Scientist: How does a small helical protein grip a site made mostly of loops, rich in glycine and other small residues, with a few hydrophobic side chains and no charged ones? That is the problem posed by our target, a lactococcin 972 family bacteriocin from Actinomycetes.

The target sequence is: MLINRTSLKAGAKKTAAIASLAGFILVGSASSAQAASGGGALPTSSGGVSPAACSQVSGGTWCRGSEASGVLKHCYSNYSHPTNYHSSTTVMGSATDKGYANAGYFSYSGATGGWAYTCYAYYNSNA

The starting minibinder is: QPNPSADFDEAAFKAFVAAQSRRVSREELLSMLEDEREEIYDRVEDGLDAEYARRFEEYYQAVKQ

Folding the sequences together gives this model.
Amino acid sequence: MLINRTSLKAGAKKTAAIASLAGFILVGSASSAQAASGGGALPTSSGGVSPAACSQVSGGTWCRGSEASGVLKHCYSNYSHPTNYHSSTTVMGSATDKGYANAGYFSYSGATGGWAYTCYAYYNSNA
Amino acid sequence: QPNPSADFDEAAFKAFVAAQSRRVSREELLSMLEDEREEIYDRVEDGLDAEYARRFEEYYQAVKQ
């Protein structure tokens, strides 16, 4: 396969579509508009942690929050996407962690630190 | 865009202190804050999170009083 463009295999060229295959990937490329990734600062409740929350974002399920971990606070960002290789990221001051996963599995990320750090949680549906 | 990842969240700190003050002795609370202080100073030694550490110290001393 020498070639990703070598879908020269018979039917693949569907050339018919003239569409020419080559364009397919460009269509999905960065026209920028897609919010393939997202996230930010997590809100803090009266107990000093961010309640666990899950949302459907960019076609996947993004779960994030923070919790007590011994005398410190642990922040996390976990993301699942049904069709894409993907990632999730947690930032807590200078601490950063990023996890990756194949389609159908959750990626996991987490960081532990002082209680006055703001947790930042991110997801990326395209790794 | 600004990257406030090391900002000190005063409300979160105060909420933690209030919650722990209802559950543990003052001596235990101070010990917990001292353990947190150690973790923060490890970051500062590498030149990271200096502003956070300065604000943490300020609030830690206020609790200690």

Colleague: Every structure and binding effect we discuss is a prediction, with no measurement behind it. The binder's opening loop and first helix lie against target W115 and A116, with further contacts at G93 and Y120. Its second helix runs past target V71 and L72, while the following loop and third helix meet S94 and Y117. Each round is compared with the working design, the best so far.

Scientist: What happens with F8→L/D9→Y in the opening loop?

Colleague: Predicted binding is greatly reduced. Both original residues rest against target A116, and D9 also pairs with it through a backbone hydrogen bond. The variant has no reliable docked position, so neither its contacts nor each substitution's share of the loss can be read.

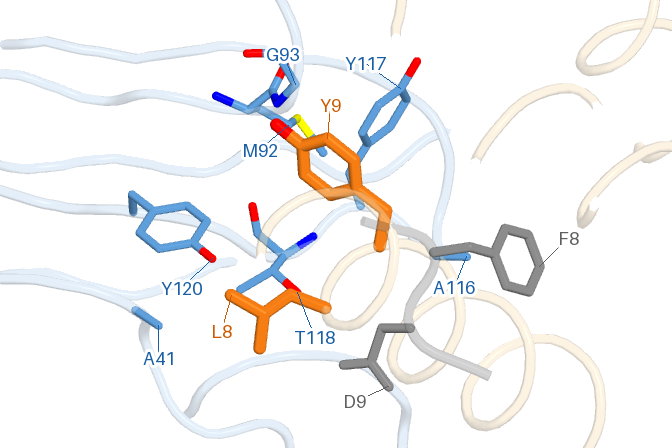
F8→L/D9→Y laid onto the earlier pose near target A116, Y117 and T118, with old side chains gray, new ones orange and target residues blue. Here and below, any dashes link polar atoms that lie close in one sampled model; the text follows the consensus of the predictions, so the two can differ.

Scientist: And D9→W/Y52→L?

Colleague: That pair is predicted to be severely damaging. Y52, in the third helix, originally lies against target A116 and Y117 and hydrogen bonds to their backbones. Leucine has neither its ring nor its hydroxyl, and tryptophan adds bulk at position 9. Either could matter, but the model cannot place this binder with confidence.

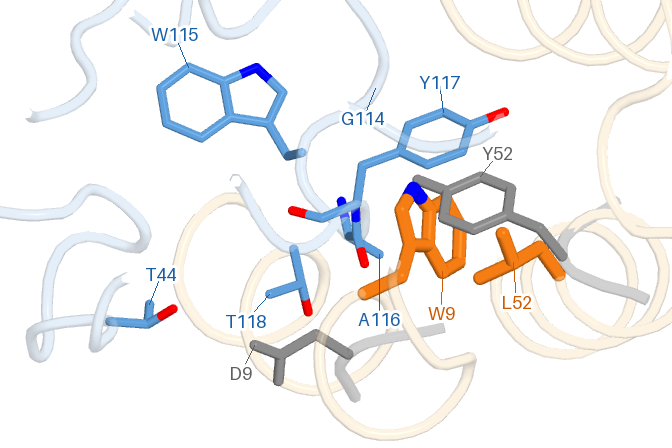
D9→W/Y52→L laid onto the earlier pose beside target W115, A116 and Y117.

Scientist: What about D9→I/F13→Y?

Colleague: Predicted binding is again sharply reduced, with no trustworthy arrangement of the complex. F13, in the first helix, also contacts target A116. Backbone bonding does not strictly require aspartate at position 9, but that side chain may help shape the loop. This is tentative, since each replacement comes with another substitution.

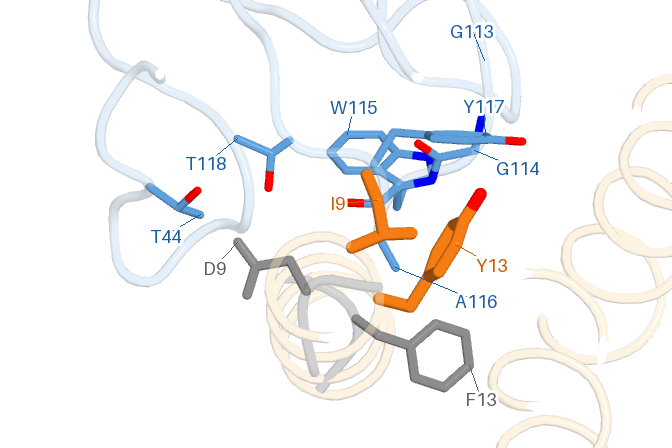
D9→I/F13→Y laid onto the earlier pose near target W115, A116 and Y117.

Scientist: How does D35→E/L48→M fare?

Colleague: It is predicted to be advantageous and becomes the working design. Position 35, in the second helix, still touches target V71, and loop position 48 still touches target S94. The longer glutamate or more flexible methionine may fit more comfortably, but the unchanged partners reveal neither the cause nor which deserves credit.

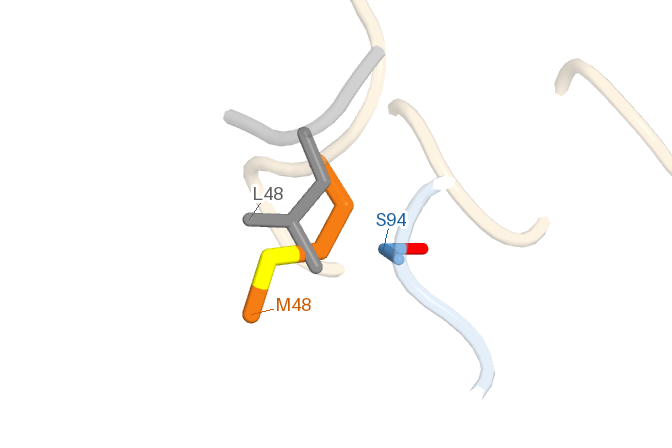
L48→M beside target S94.

Scientist: Suppose we make F8→N/F16→S.

Colleague: Predicted binding is greatly reduced. F8 sits against target A116, and F16, in the first helix, against target W115. Small polar side chains would give up much of that hydrophobic surface. This remains an inference about the pair, because the variant's placement is too uncertain to interpret.

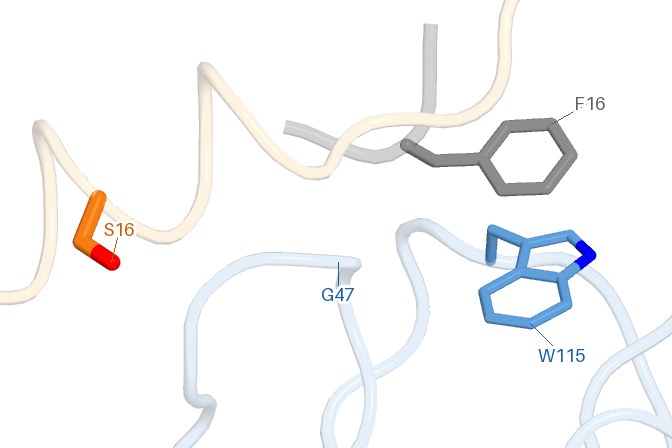
F16→S laid onto the earlier pose near target G47 and W115.

Scientist: What does E36→Q do in the second helix?

Colleague: Predicted binding is improved, and Q36 is carried forward. Glutamate lies against target L72 and G114 and hydrogen bonds to the W115 backbone. Glutamine keeps all of this and adds a bond to the target's V71 backbone, while binder E39 gains contact with target G113. An amide can donate as well as accept hydrogen bonds, and it avoids placing a charge against a nonpolar patch, which plausibly explains the gain.

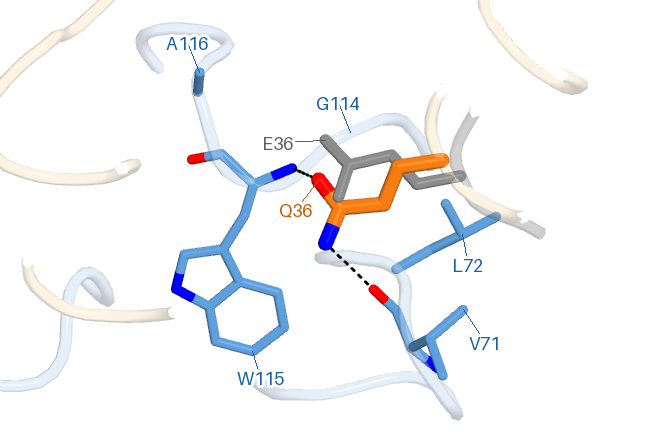
E36→Q among target V71, L72, G114 and W115.

Scientist: And Q36→S/M48→H?

Colleague: Together they are predicted to be damaging. Serine only grazes target V71 and L72 and loses glutamine's backbone bonds, whereas histidine keeps the contact with target S94. Binder E39 and D49 also lose touch with target G113 and G93, respectively. Serine's short reach is the likelier cause, though histidine may contribute.

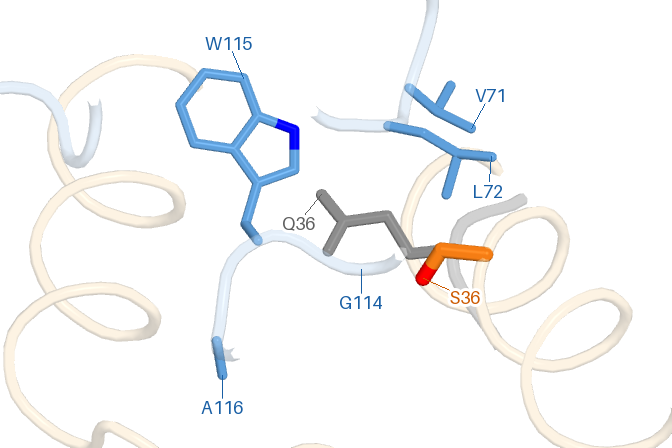
Q36→S near target V71, L72 and W115.

Scientist: What comes of I40→A/M48→A?

Colleague: This pair is predicted to be advantageous, so both alanines join the working design. Position 40, in the second helix, hardly reaches target Y117 before or after. Position 48 mostly withdraws from target S94, and binder D9 stops packing against target A116. Those contacts do not explain a gain. Less bulk might let neighbours settle better, but the two effects cannot be separated.

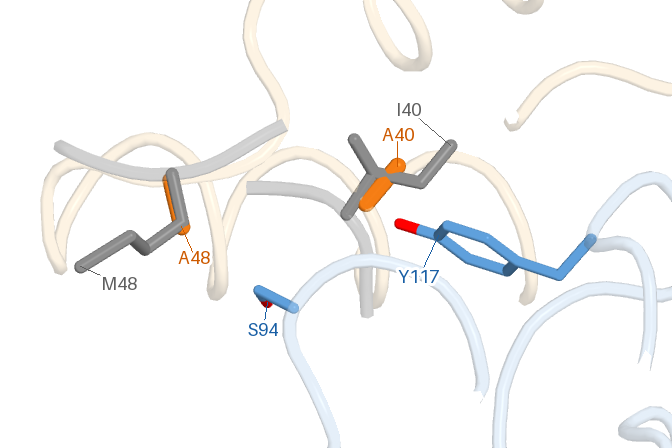
I40→A/M48→A with target S94 and Y117.

Scientist: How about R43→Y, further along that helix?

Colleague: Predicted binding is strongly reduced. Arginine lies along target Y117 and hydrogen bonds to the backbones of target M92 and T112. Tyrosine exchanges all that for contact with target A95, and a backbone bond from binder P4 to target Y120 does not compensate. Arginine's long reach and multiple donors seem well suited to backbone carbonyls here.

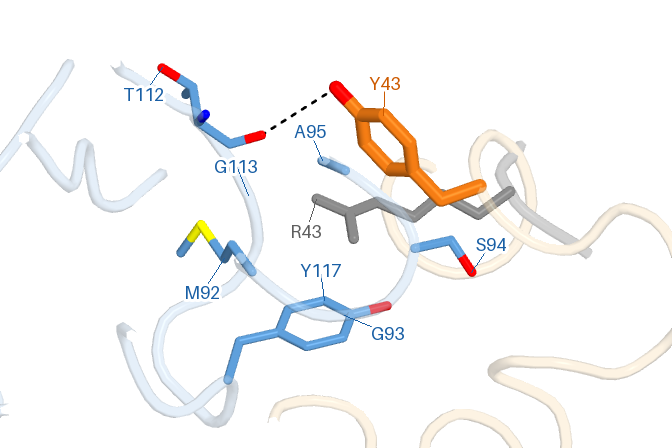
R43→Y near target M92, A95, T112 and Y117.

Scientist: What is the effect of D7→N/A12→L?

Colleague: The pair is predicted to be tolerated, with binding essentially unchanged, and the working design stays as it is. Loop position 7 remains peripheral. In the first helix, leucine settles against target T44, G48 and A116, which alanine only brushes. Binder S5 gains contact with target Y120, and D9 a hydrogen bond to target T118. Added contacts need not bring a net benefit.

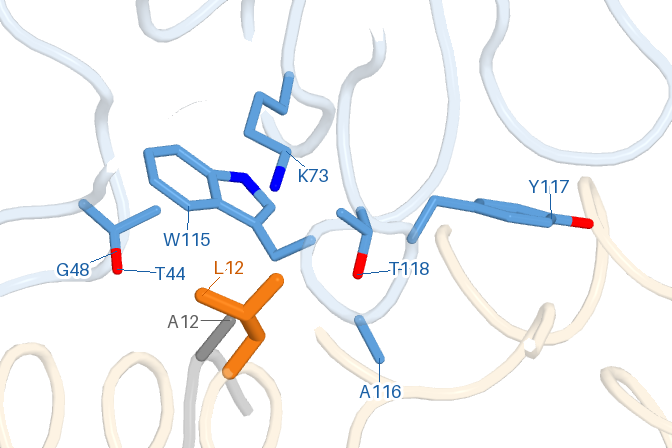
A12→L near target T44, G48 and A116.

Scientist: And Y52→R?

Colleague: That substitution is predicted to be highly damaging. Arginine still contacts target A116 and Y117, but tyrosine's hydrogen bond to the A116 backbone is gone, and binder D49 no longer packs against Y117. Gains elsewhere, including a bond from binder R43 to target Y117, do not offset this. A rigid ring probably holds a hydrogen-bonding group in place better than a flexible, charged chain.

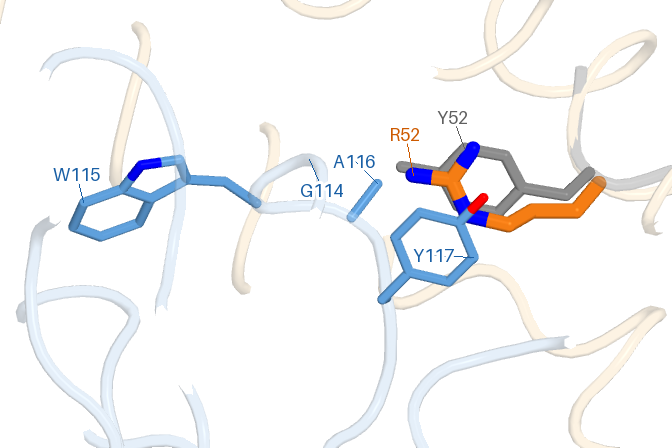
Y52→R beside target A116 and Y117.

Scientist: What about A15→L/Y52→I?

Colleague: Predicted binding is much reduced. Position 15, in the first helix, shifts its contact from target G47 to G48. Isoleucine keeps target Y117 but loses both the packing and the bond at A116. Binder D9 gains contact with target T118, while D49 loses its bonds to target S94 and its contact with G93. This fits a role for Y52 in supporting its neighbour, although L15 may share responsibility.

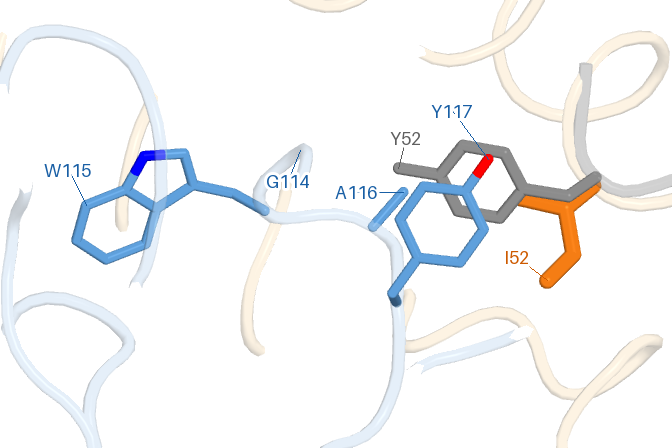
Y52→I near target A116 and Y117.

Scientist: How does A12→F/E35→D turn out?

Colleague: It is predicted to be very damaging. Phenylalanine meets target T44, G48 and A116, as leucine does, and aspartate retains the contact with target V71, so the contacts offer no clear explanation. The ring may be too bulky, or shortening position 35 may undo an earlier gain.

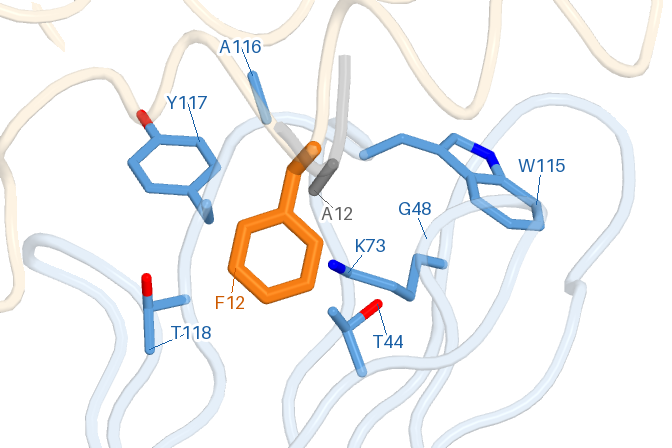
A12→F near target T44, G48 and A116.

Scientist: What happens with F16→I?

Colleague: Predicted binding is reduced, even though isoleucine still touches target W115. A branched aliphatic side chain preserves hydrophobic character, but probably matches the broad tryptophan ring less well than phenylalanine does.

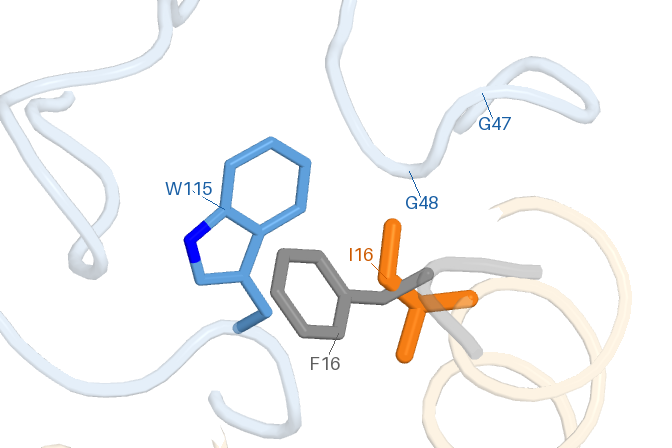
F16→I beside target G47, G48 and W115.

Scientist: And D49→K, in the loop before the third helix?

Colleague: Reversing that charge is predicted to be severely damaging. Aspartate nestles against target G93, S94 and Y117, hydrogen bonding to S94's backbone and side chain and to Y117. Lysine keeps only a contact with S94, and binder E39 loses target L72. This spot appears to need a compact hydrogen-bond acceptor, a role lysine cannot fill.

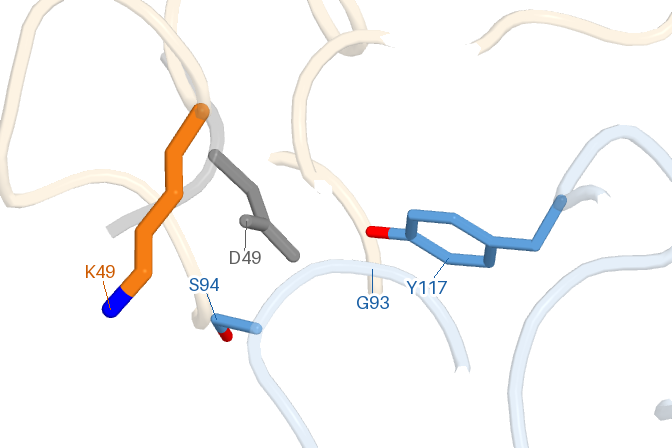
D49→K with target G93, S94 and Y117.

Scientist: What does F16→Q do?

Colleague: Predicted binding is greatly reduced. Glutamine keeps contact with target W115, and also touches target G47 and bonds to its backbone. Binder Q20, M32 and L33 come against W115 too, while E39 loses target L72. These additions apparently cannot replace the phenyl ring. Isoleucine's smaller penalty suggests that hydrophobicity supplies part of F16's value and aromatic shape supplies more.

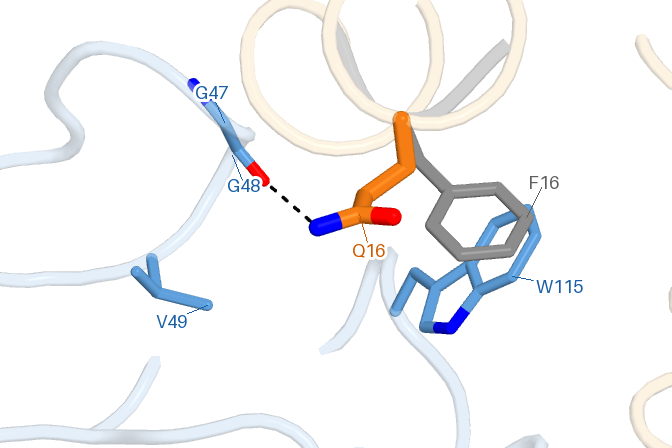
F16→Q near target G47 and W115.

Scientist: How about A40→R?

Colleague: It is predicted to be damaging. Arginine, like alanine, scarcely reaches target Y117, yet binder Y52 loses its bond to the target's A116 backbone. The effect may be indirect, with a long charged side chain disturbing nearby geometry. A40 stays.

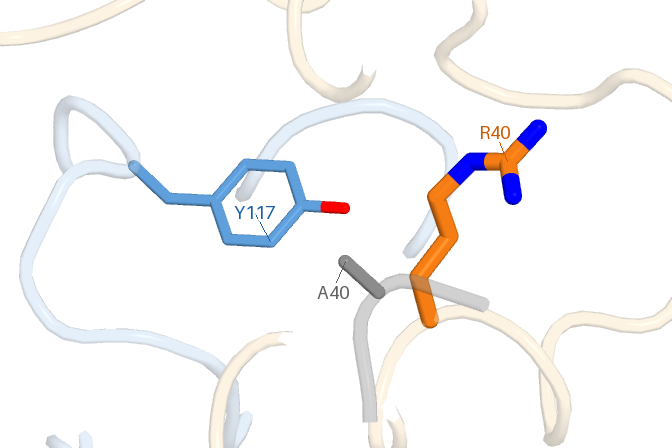
A40→R near target Y117.

Scientist: Which design comes out best overall?

Colleague: The one carrying D35→E/E36→Q/I40→A/L48→A. Its predicted binding is greatly improved over the start, and its interface is modelled with confidence.

Its sequence is: QPNPSADFDEAAFKAFVAAQSRRVSREELLSMLEEQREEAYDRVEDGADAEYARRFEEYYQAVKQ

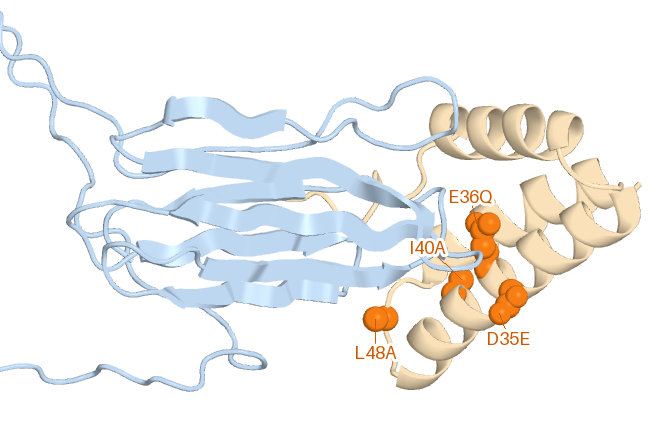
The whole final complex, with the target pale blue, the binder pale orange and side chains that differ from the start as orange spheres.

Scientist: So what does this target want from a binder?

Colleague: The predictions favor aromatic packing around target W115, A116 and Y117, together with well-placed hydrogen bonds, many to the target's backbone. On the binder, that means phenylalanine at 16 against W115 and tyrosine at 52 against A116 and Y117. It also means a long neutral amide at 36 for the V71 and W115 backbones, arginine at 43 for the M92 and T112 backbones, and aspartate at 49 for S94 and Y117.

They also favor keeping F8, D9 and F13 around target A116, using E35 beside target V71, and leaving positions 40 and 48 small, though that evidence comes largely from paired substitutions. Avoid removing the rings at 16 and 52, replacing arginine with tyrosine at 43, reversing the charge at 49, or putting a long charged side chain at 40. Extra contacts alone are a poor guide to predicted binding here, especially when they cost an aromatic fit or a backbone hydrogen bond.